# Substitutions in a nanobody against thioredoxin

The target was thioredoxin: MDLTTLKNLIASETGVAVYFSAPNCGVCHALRPKIEELFSEKFPSVKFVHVQIDKSPGISGEYSVFSAPTLLVFFEGKEFLRKVRLMSIQELQGTIARPYKMLF

The starting nanobody, numbered sequentially along its chain, was: EVQLVESGGGLVQPGGSLRLSCAASGFTFSEYFMSWVRQAPGKGLEWIGRIARNGVTKYNPSLKSLVTISRDNSKNTLYLQMNSLRAEDTATYYCATLIILGGGGDFKVYWGQGTTVTVSS

The two are predicted to dock like this:
């Protein structure tokens, strides 16, 4: 996915989640399936996008993502949540649930 | 300061129609979704619906046939059109929005003071 496509998605969709990973990041690979499951099970109306930092440096620069893993959540085109390196599924679920219910 | 002010409430007969307005100020209205919520006397809050910044609406399924939400971004005004009103639609009607306070998962919900609709013969 290129930067223009991602920008348009964030601008047009009610909710978008962007998960950033790096190729030599074991934590990124271990966490990814848990994050994907959270969104598919609890927040299915949110569009989920995976970005590899090394393959999309324009995207990482645009959103100021300098380390992995990073999760960004946008609602109505606005950055709602940014979690860098350390994130728990339980905290993510608790933080996202109320805005999600109001929007979907 | 974010302010939401509802107007257009009043007494209406059963079967009648009414349009409510919500005047918004203190934020970039066109960039935020807006919602309508009502509270009948002695009851809890009931979500009516919301309109996204791009105009796409979603409604409470039990009210969908009775209501239409619209917005006029040039006037910073949200509207609720209600038709075929019944006594059970008697309530205080509120507009609301959610303002995101940065990327830390913080937000604030703003409510208007409400406008009262009474459906009675």

All structures and outcomes below were predicted by computer, and none was measured.

1. The first mutant combined Ile100→Phe, Gly103→Phe and Phe107→Glu in CDR3. Ile100 had rested on target Phe80, Gly103 had shared a backbone hydrogen bond with target Arg82, and Phe107 had covered target Phe80, Arg98 and Pro99. Should these substitutions be made, the prediction ran, recognition would deteriorate sharply. No reliable pose emerged. Placing a carboxylate on a largely nonpolar patch may have contributed, although the three effects could not be separated.

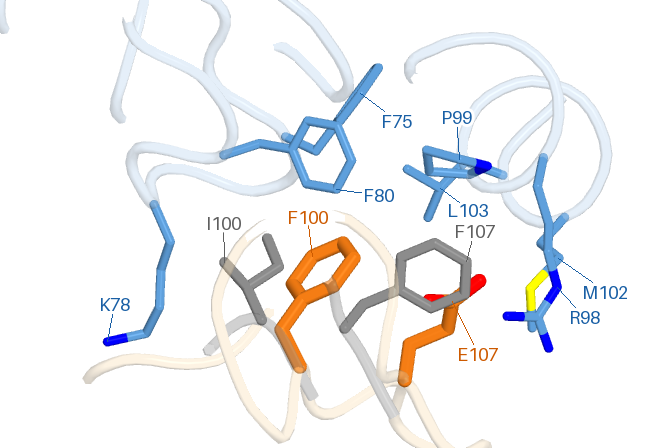
Ile100→Phe and Phe107→Glu are shown with old side chains in gray, new ones in orange, and target residues, including Phe80, Arg98 and Pro99, in blue. Throughout, dashed lines are the polar contacts of just the one model drawn; the description keeps to bonds found in a majority of the models.

2. Arg53→Trp was paired with Val109→Trp. In CDR2, Arg53 had hydrogen-bonded to target Ala11 and Glu76, close to the like charge of target Lys78, while Val109 in CDR3 had touched target Met102. With both tryptophans, the binder was predicted to hold the target far less firmly. It could not be placed with confidence, perhaps because one or both rings were too bulky.

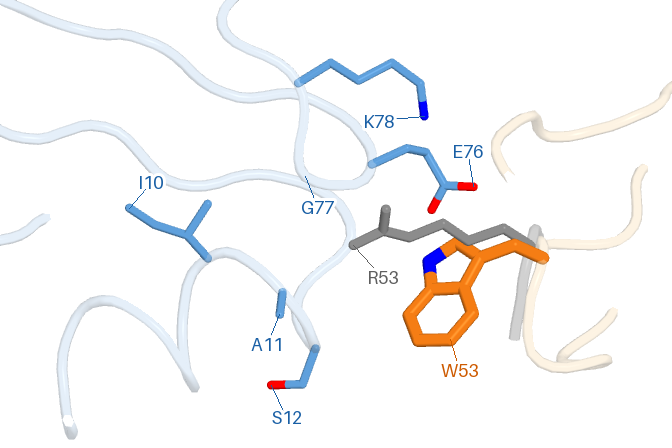
Arg53→Trp is overlaid on the earlier pose near target Ala11, Glu76 and Lys78.

3. Gly105→Leu changed a CDR3 residue whose backbone had hydrogen-bonded to that of target Phe80. Against the target, this made for a much worse predicted binder. No dependable pose remained. Glycine permits close approach and unusual backbone angles, and the loop may have needed either.

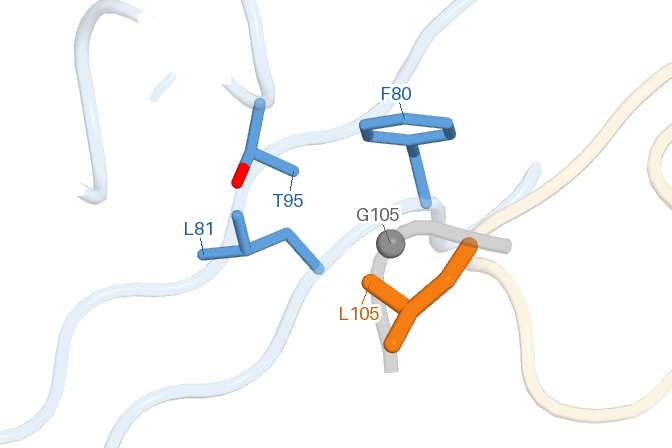
Gly105→Leu is shown beside target Phe80, Leu81 and Thr95.

4. Gly105→Phe put an aromatic residue at the same backbone contact with target Phe80. The binder with this substitution was computed to underperform the running best, still the starting design, by a wide margin. Its placement was again uncertain, suggesting that this position had little room for a large side chain.

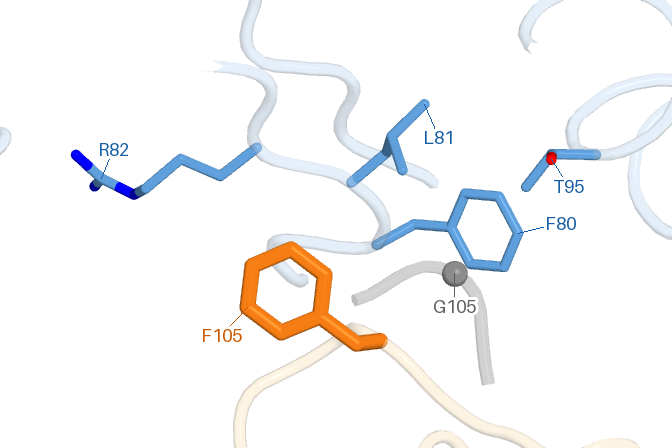
Gly105→Phe is overlaid on the earlier pose near target Phe80, Leu81 and Arg82.

5. Leu98→Arg came with Ile100→Tyr in CDR3. Leu98 had lain against target Pro99 and Met102, and Ile100 against target Phe80. Predicted binding with the pair improved, and this mutant became the running best. Binder Arg98 formed a salt bridge with target Glu76 and touched target Leu103. Tyr100 hydrogen-bonded to the same glutamate and also met target Phe75 and Lys78. The pose shifted, moving binder Phe33 from target Met102 and Leu103 to Ala11, Ser12 and Glu13. Giving the acidic Glu76 complementary partners probably favored this arrangement.

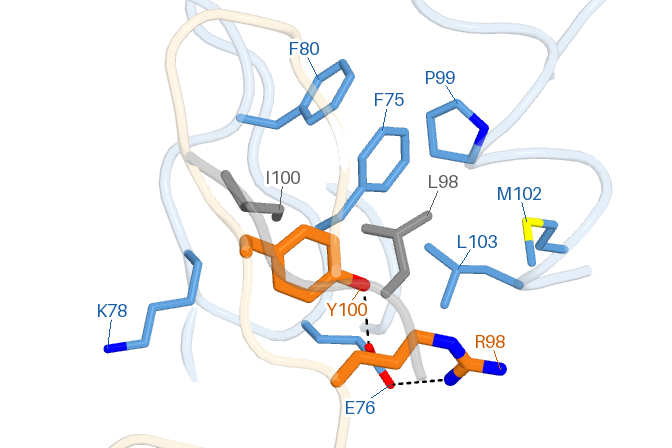
Leu98→Arg and Ile100→Tyr are shown with target Phe75, Glu76, Lys78 and Leu103.

6. Ala52→Asn and Val56→Thr in CDR2 accompanied the reversion Arg98→Leu. Both CDR2 residues had touched target Ser12, and binder Arg98 had paired with target Glu76. For modelled binding, the combination was very harmful. Asn52 hydrogen-bonded to target Thr14, Thr56 made no lasting contact, and Leu98 returned to target Pro99 and Met102. The pose moved, taking binder Phe33 off target residues 11–13, plausibly because the salt bridge was gone.

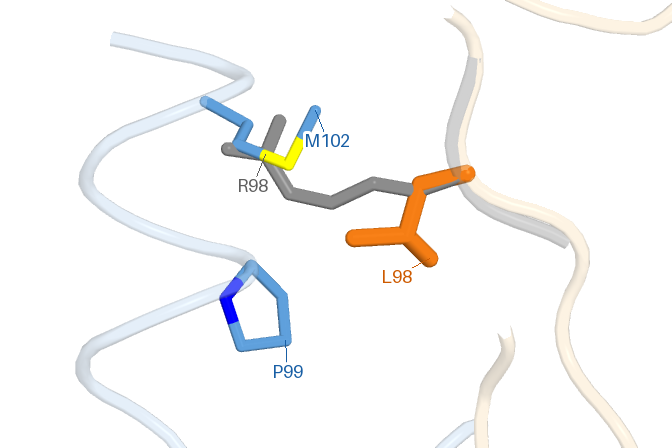
Arg98→Leu is shown near target Pro99 and Met102, with the old binder overlaid on the new pose.

7. Arg53→Met replaced a residue that had rested on target Ala11, bonded to it backbone to backbone, and hydrogen-bonded to the backbone of target Gly77. Should this substitution be made, recognition was expected to continue essentially unaltered, and it was not kept. Met53 touched both residues without those bonds. Elsewhere, binder Glu31 gained a backbone hydrogen bond to target Lys78, and binder Lys58 a salt bridge with target Glu13, so gains and losses may have cancelled.

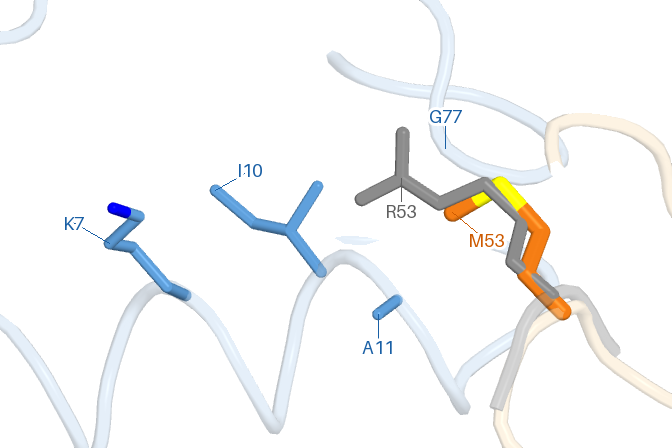
Arg53→Met is shown beside target Ala11 and Gly77.

8. Arg53→Ser was combined with Gly105→Pro. Arg53 had engaged target Ala11 and Gly77, whereas Gly105 by now only grazed target Phe80. With these substitutions, the modelled binder held the target less firmly. Ser53 hydrogen-bonded to the Ala11 backbone and Pro105 leaned on Phe80, but binder Gly104 lost its backbone bond to Phe80. Either reduced packing at position 53 or a stiffer CDR3 could have been responsible.

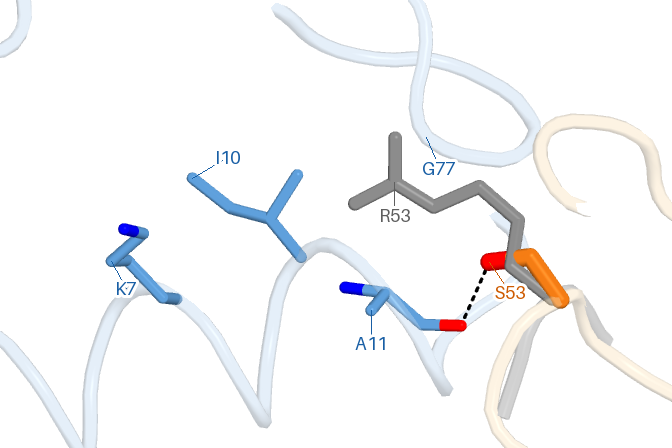
Arg53→Ser is shown beside target Ala11 and Gly77.

9. Phe33→Asn in CDR1 came with Asn54→Thr in CDR2. Phe33 had spanned target Ala11, Ser12, Glu13 and Glu76, and Asn54 had touched the first two. Against the target, the pair made for a far worse binder in the prediction. Asn33 hydrogen-bonded to Glu76, Thr54 only brushed Ala11, and binder Arg50, Ala52 and Arg53 lost contacts with Ser12 or Ala11. The new polar bond apparently could not offset a looser fit on this helix end.

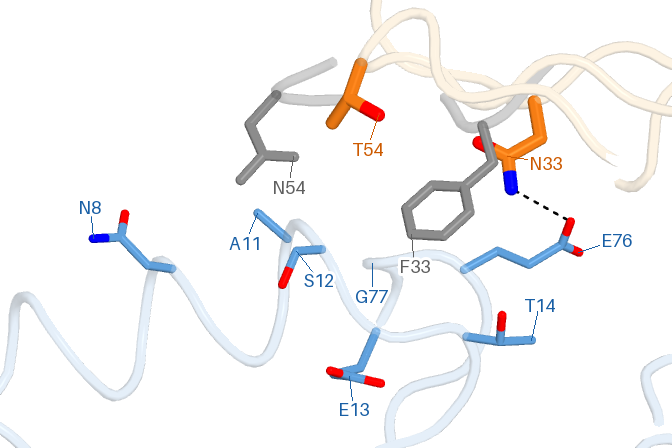
Phe33→Asn and Asn54→Thr are shown with target Ala11, Ser12, Glu13 and Glu76.

10. Gly103→Ala was paired with Phe107→Tyr. Gly103 had skimmed target Phe80, and Phe107 had rested on target Met102. The binder with both was predicted to underperform the running best. Tyr107 stayed on Met102, while Ala103 found no stable partner. Binder Tyr100 left target Phe75, and binder Gly104 lost its bond to target Phe80, hinting at a disturbed loop without showing which substitution caused it.

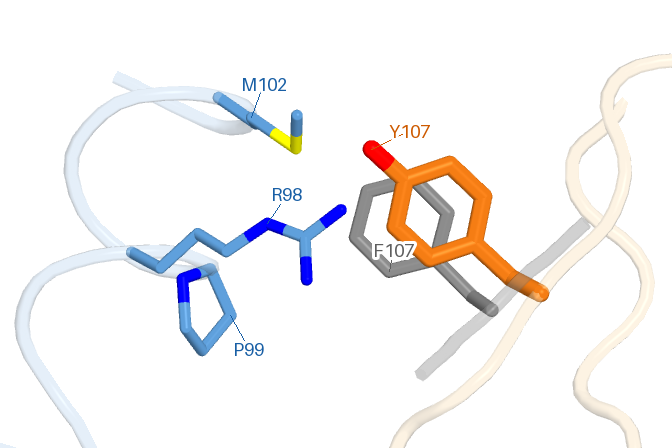
Phe107→Tyr is shown beside target Arg98, Pro99 and Met102.

11. Phe33→His and Arg98→Trp replaced the ring lying over target residues 11–13 and the arginine paired with target Glu76. Computed binding with these substitutions worsened greatly. There was no trustworthy pose to inspect, but tryptophan could not have supplied the salt bridge, which was one plausible cause.

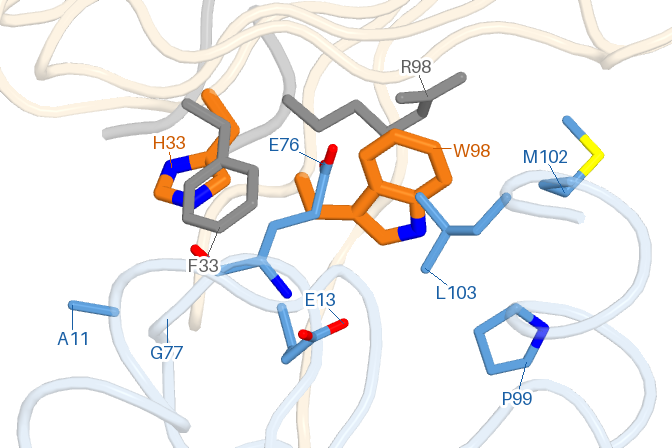
Phe33→His and Arg98→Trp are shown with target Ala11, Glu13, Glu76 and Leu103.

12. Arg98→Leu was made alongside Lys108→Ser. Binder Arg98 had contacted target Glu76 and Leu103, while Lys108 had no consistent target contact. For predicted binding, the pair was very harmful. Leu98 settled on target Pro99 and Met102, and CDR3 regained its original backbone bonds, but binder Phe33 left target residues 11–13. Since Ser108 also had no steady contact, losing the arginine was the likelier cause.

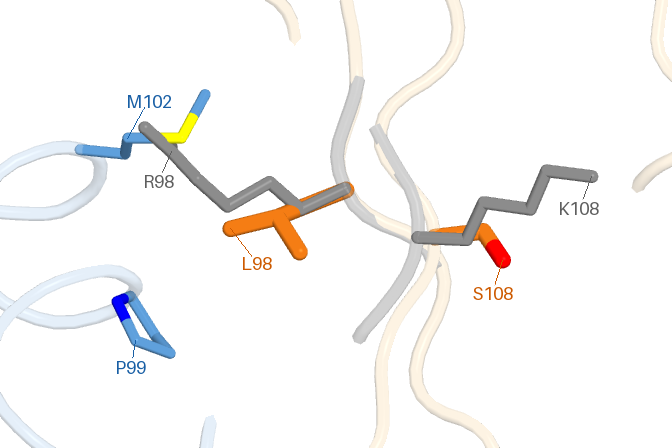
Arg98→Leu and Lys108→Ser are shown with target Pro99 and Met102, the old binder overlaid on the new pose.

13. Arg53→Ile put a branched, nonpolar side chain where arginine had contacted target Ala11 and Gly77. Should it be made, recognition was predicted to improve, and it joined Arg98 and Tyr100 in the running best. Ile53 kept both the packing and the backbone bond with Ala11, while binder Glu31 and Lys58 gained the contacts seen with methionine. Preserving that backbone bond, which methionine had lost, may have made the difference.

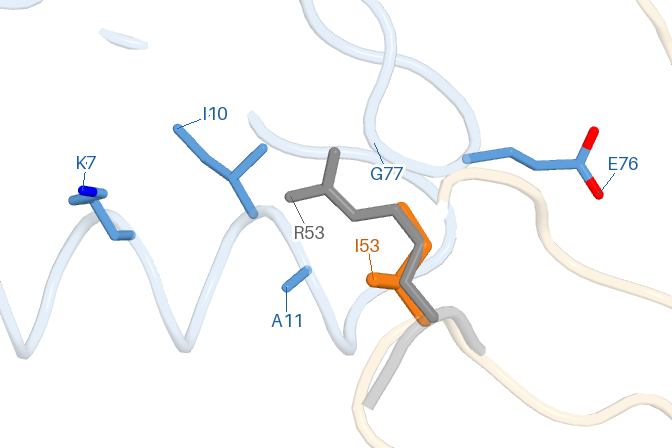
Arg53→Ile is shown beside target Ile10, Ala11 and Gly77.

14. Phe107→Val shrank a side chain that had lain on target Pro99 and Met102. With valine, the binder was computed to hold the target about as firmly, and the running best stayed unchanged. Val107 touched only Met102, suggesting that the ring and its Pro99 contact were dispensable in this pose.

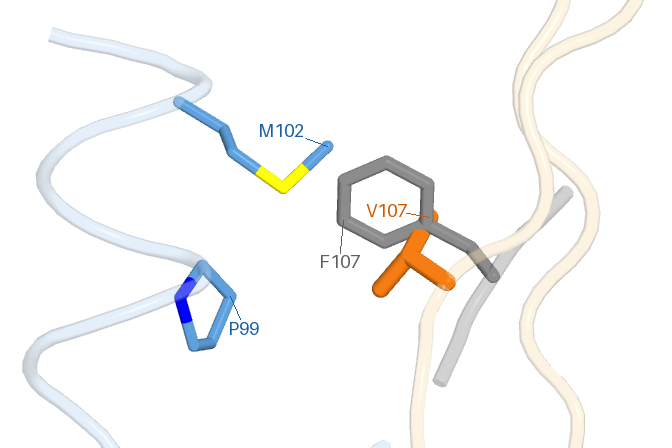
Phe107→Val is shown beside target Pro99 and Met102.

15. Tyr100→Ile, Gly103→Ser and Phe107→Val were made together. Tyr100 had contacted target Phe75, Glu76 and Lys78, Gly103 had grazed target Phe80, and Phe107 had met target Pro99 and Met102. Against the target, the three made for a better predicted binder, and all were carried forward. Ile100 sat against Phe75 and Phe80, Ser103 remained peripheral, and Val107 reached target Met102 and Leu103. Binder Arg98 added a hydrogen bond to the Leu103 backbone, and binder Asp106 met target Arg98. A better nonpolar fit may have outweighed the polar contacts lost, including binder Gly104's bond to Phe80, but no single substitution could be credited.

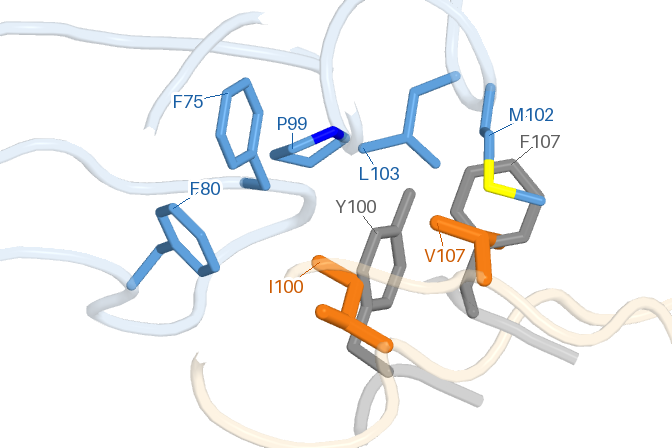
Tyr100→Ile and Phe107→Val are shown with target Phe75, Phe80, Met102 and Leu103, the old binder overlaid on the new pose.

16. Glu31→Lys, Arg50→Ala and Arg98→Lys altered all three CDRs. The Glu31 backbone had bonded to target Lys78, Arg50 to the backbone of target Ser12, and binder Arg98 to target Glu76 and Leu103. The binder with these substitutions was expected to fall far short of the running best. Lys31 kept its backbone bond, Ala50 lost contact, and Lys98 touched Leu103 without the salt bridge or hydrogen bond. Positive charge alone seemed insufficient to reproduce arginine's contacts at position 98, though the other substitutions could also have hurt.

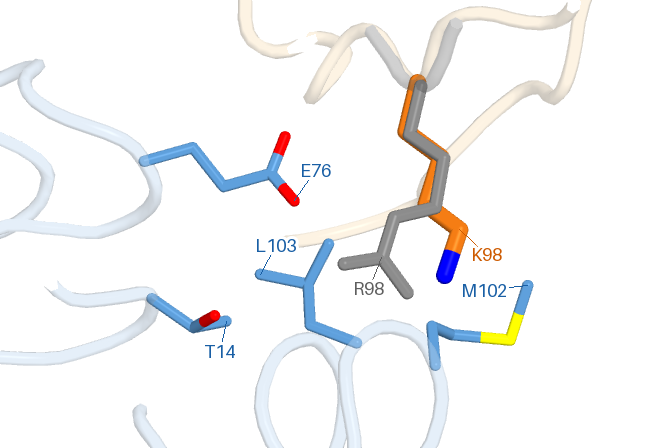
Arg98→Lys is shown beside target Glu76, Met102 and Leu103.

17. Phe33→Lys was paired with Gly105→Ser. Phe33 had covered target residues 11–13 and Glu76, while Gly105 had lightly touched target Phe80, Arg98, Pro99 and Met102. Predicted binding with the pair worsened severely. No convincing pose was found, so contacts could not explain the result, though all earlier mutants at either position had also fared worse.

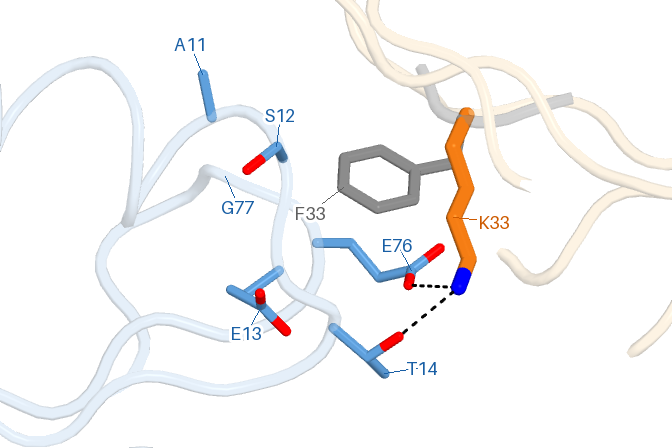
Phe33→Lys is shown with target Ala11, Ser12, Glu13 and Glu76.

The best design overall was mutant 15, which had a confidently modelled interface and was predicted to bind far better than the start. It carried Arg53→Ile, Leu98→Arg, Gly103→Ser and Phe107→Val, with position 100 back at isoleucine.

Its sequence was: EVQLVESGGGLVQPGGSLRLSCAASGFTFSEYFMSWVRQAPGKGLEWIGRIAINGVTKYNPSLKSLVTISRDNSKNTLYLQMNSLRAEDTATYYCATRIILGSGGDVKVYWGQGTTVTVSS

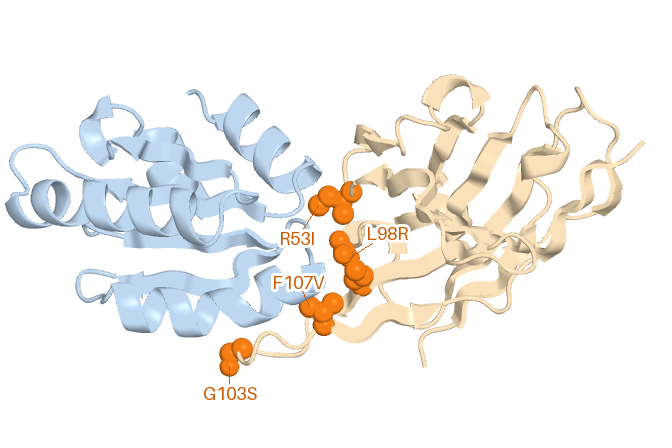
The final complex is shown with the target in pale blue, the binder in pale orange, and side chains differing from the start as orange spheres.

The predictions favored arginine at binder position 98, linking target Glu76 to the Leu103 backbone, and phenylalanine at 33, lying across target residues 11–13. CDR2 supported that region, with Ile53 on target Ala11, Arg50 bonded to target Ser12, and Lys58 paired with target Glu13. In CDR3, modest nonpolar side chains suited position 100, against target Phe75 and Phe80, and position 107, against target Met102 and Leu103, while Asp106 complemented the charge of target Arg98. The predictions disfavored bulky residues at binder position 105, tested singly in the starting pose. They also argued against replacing binder Phe33 or Arg98, although that evidence came only from combined substitutions.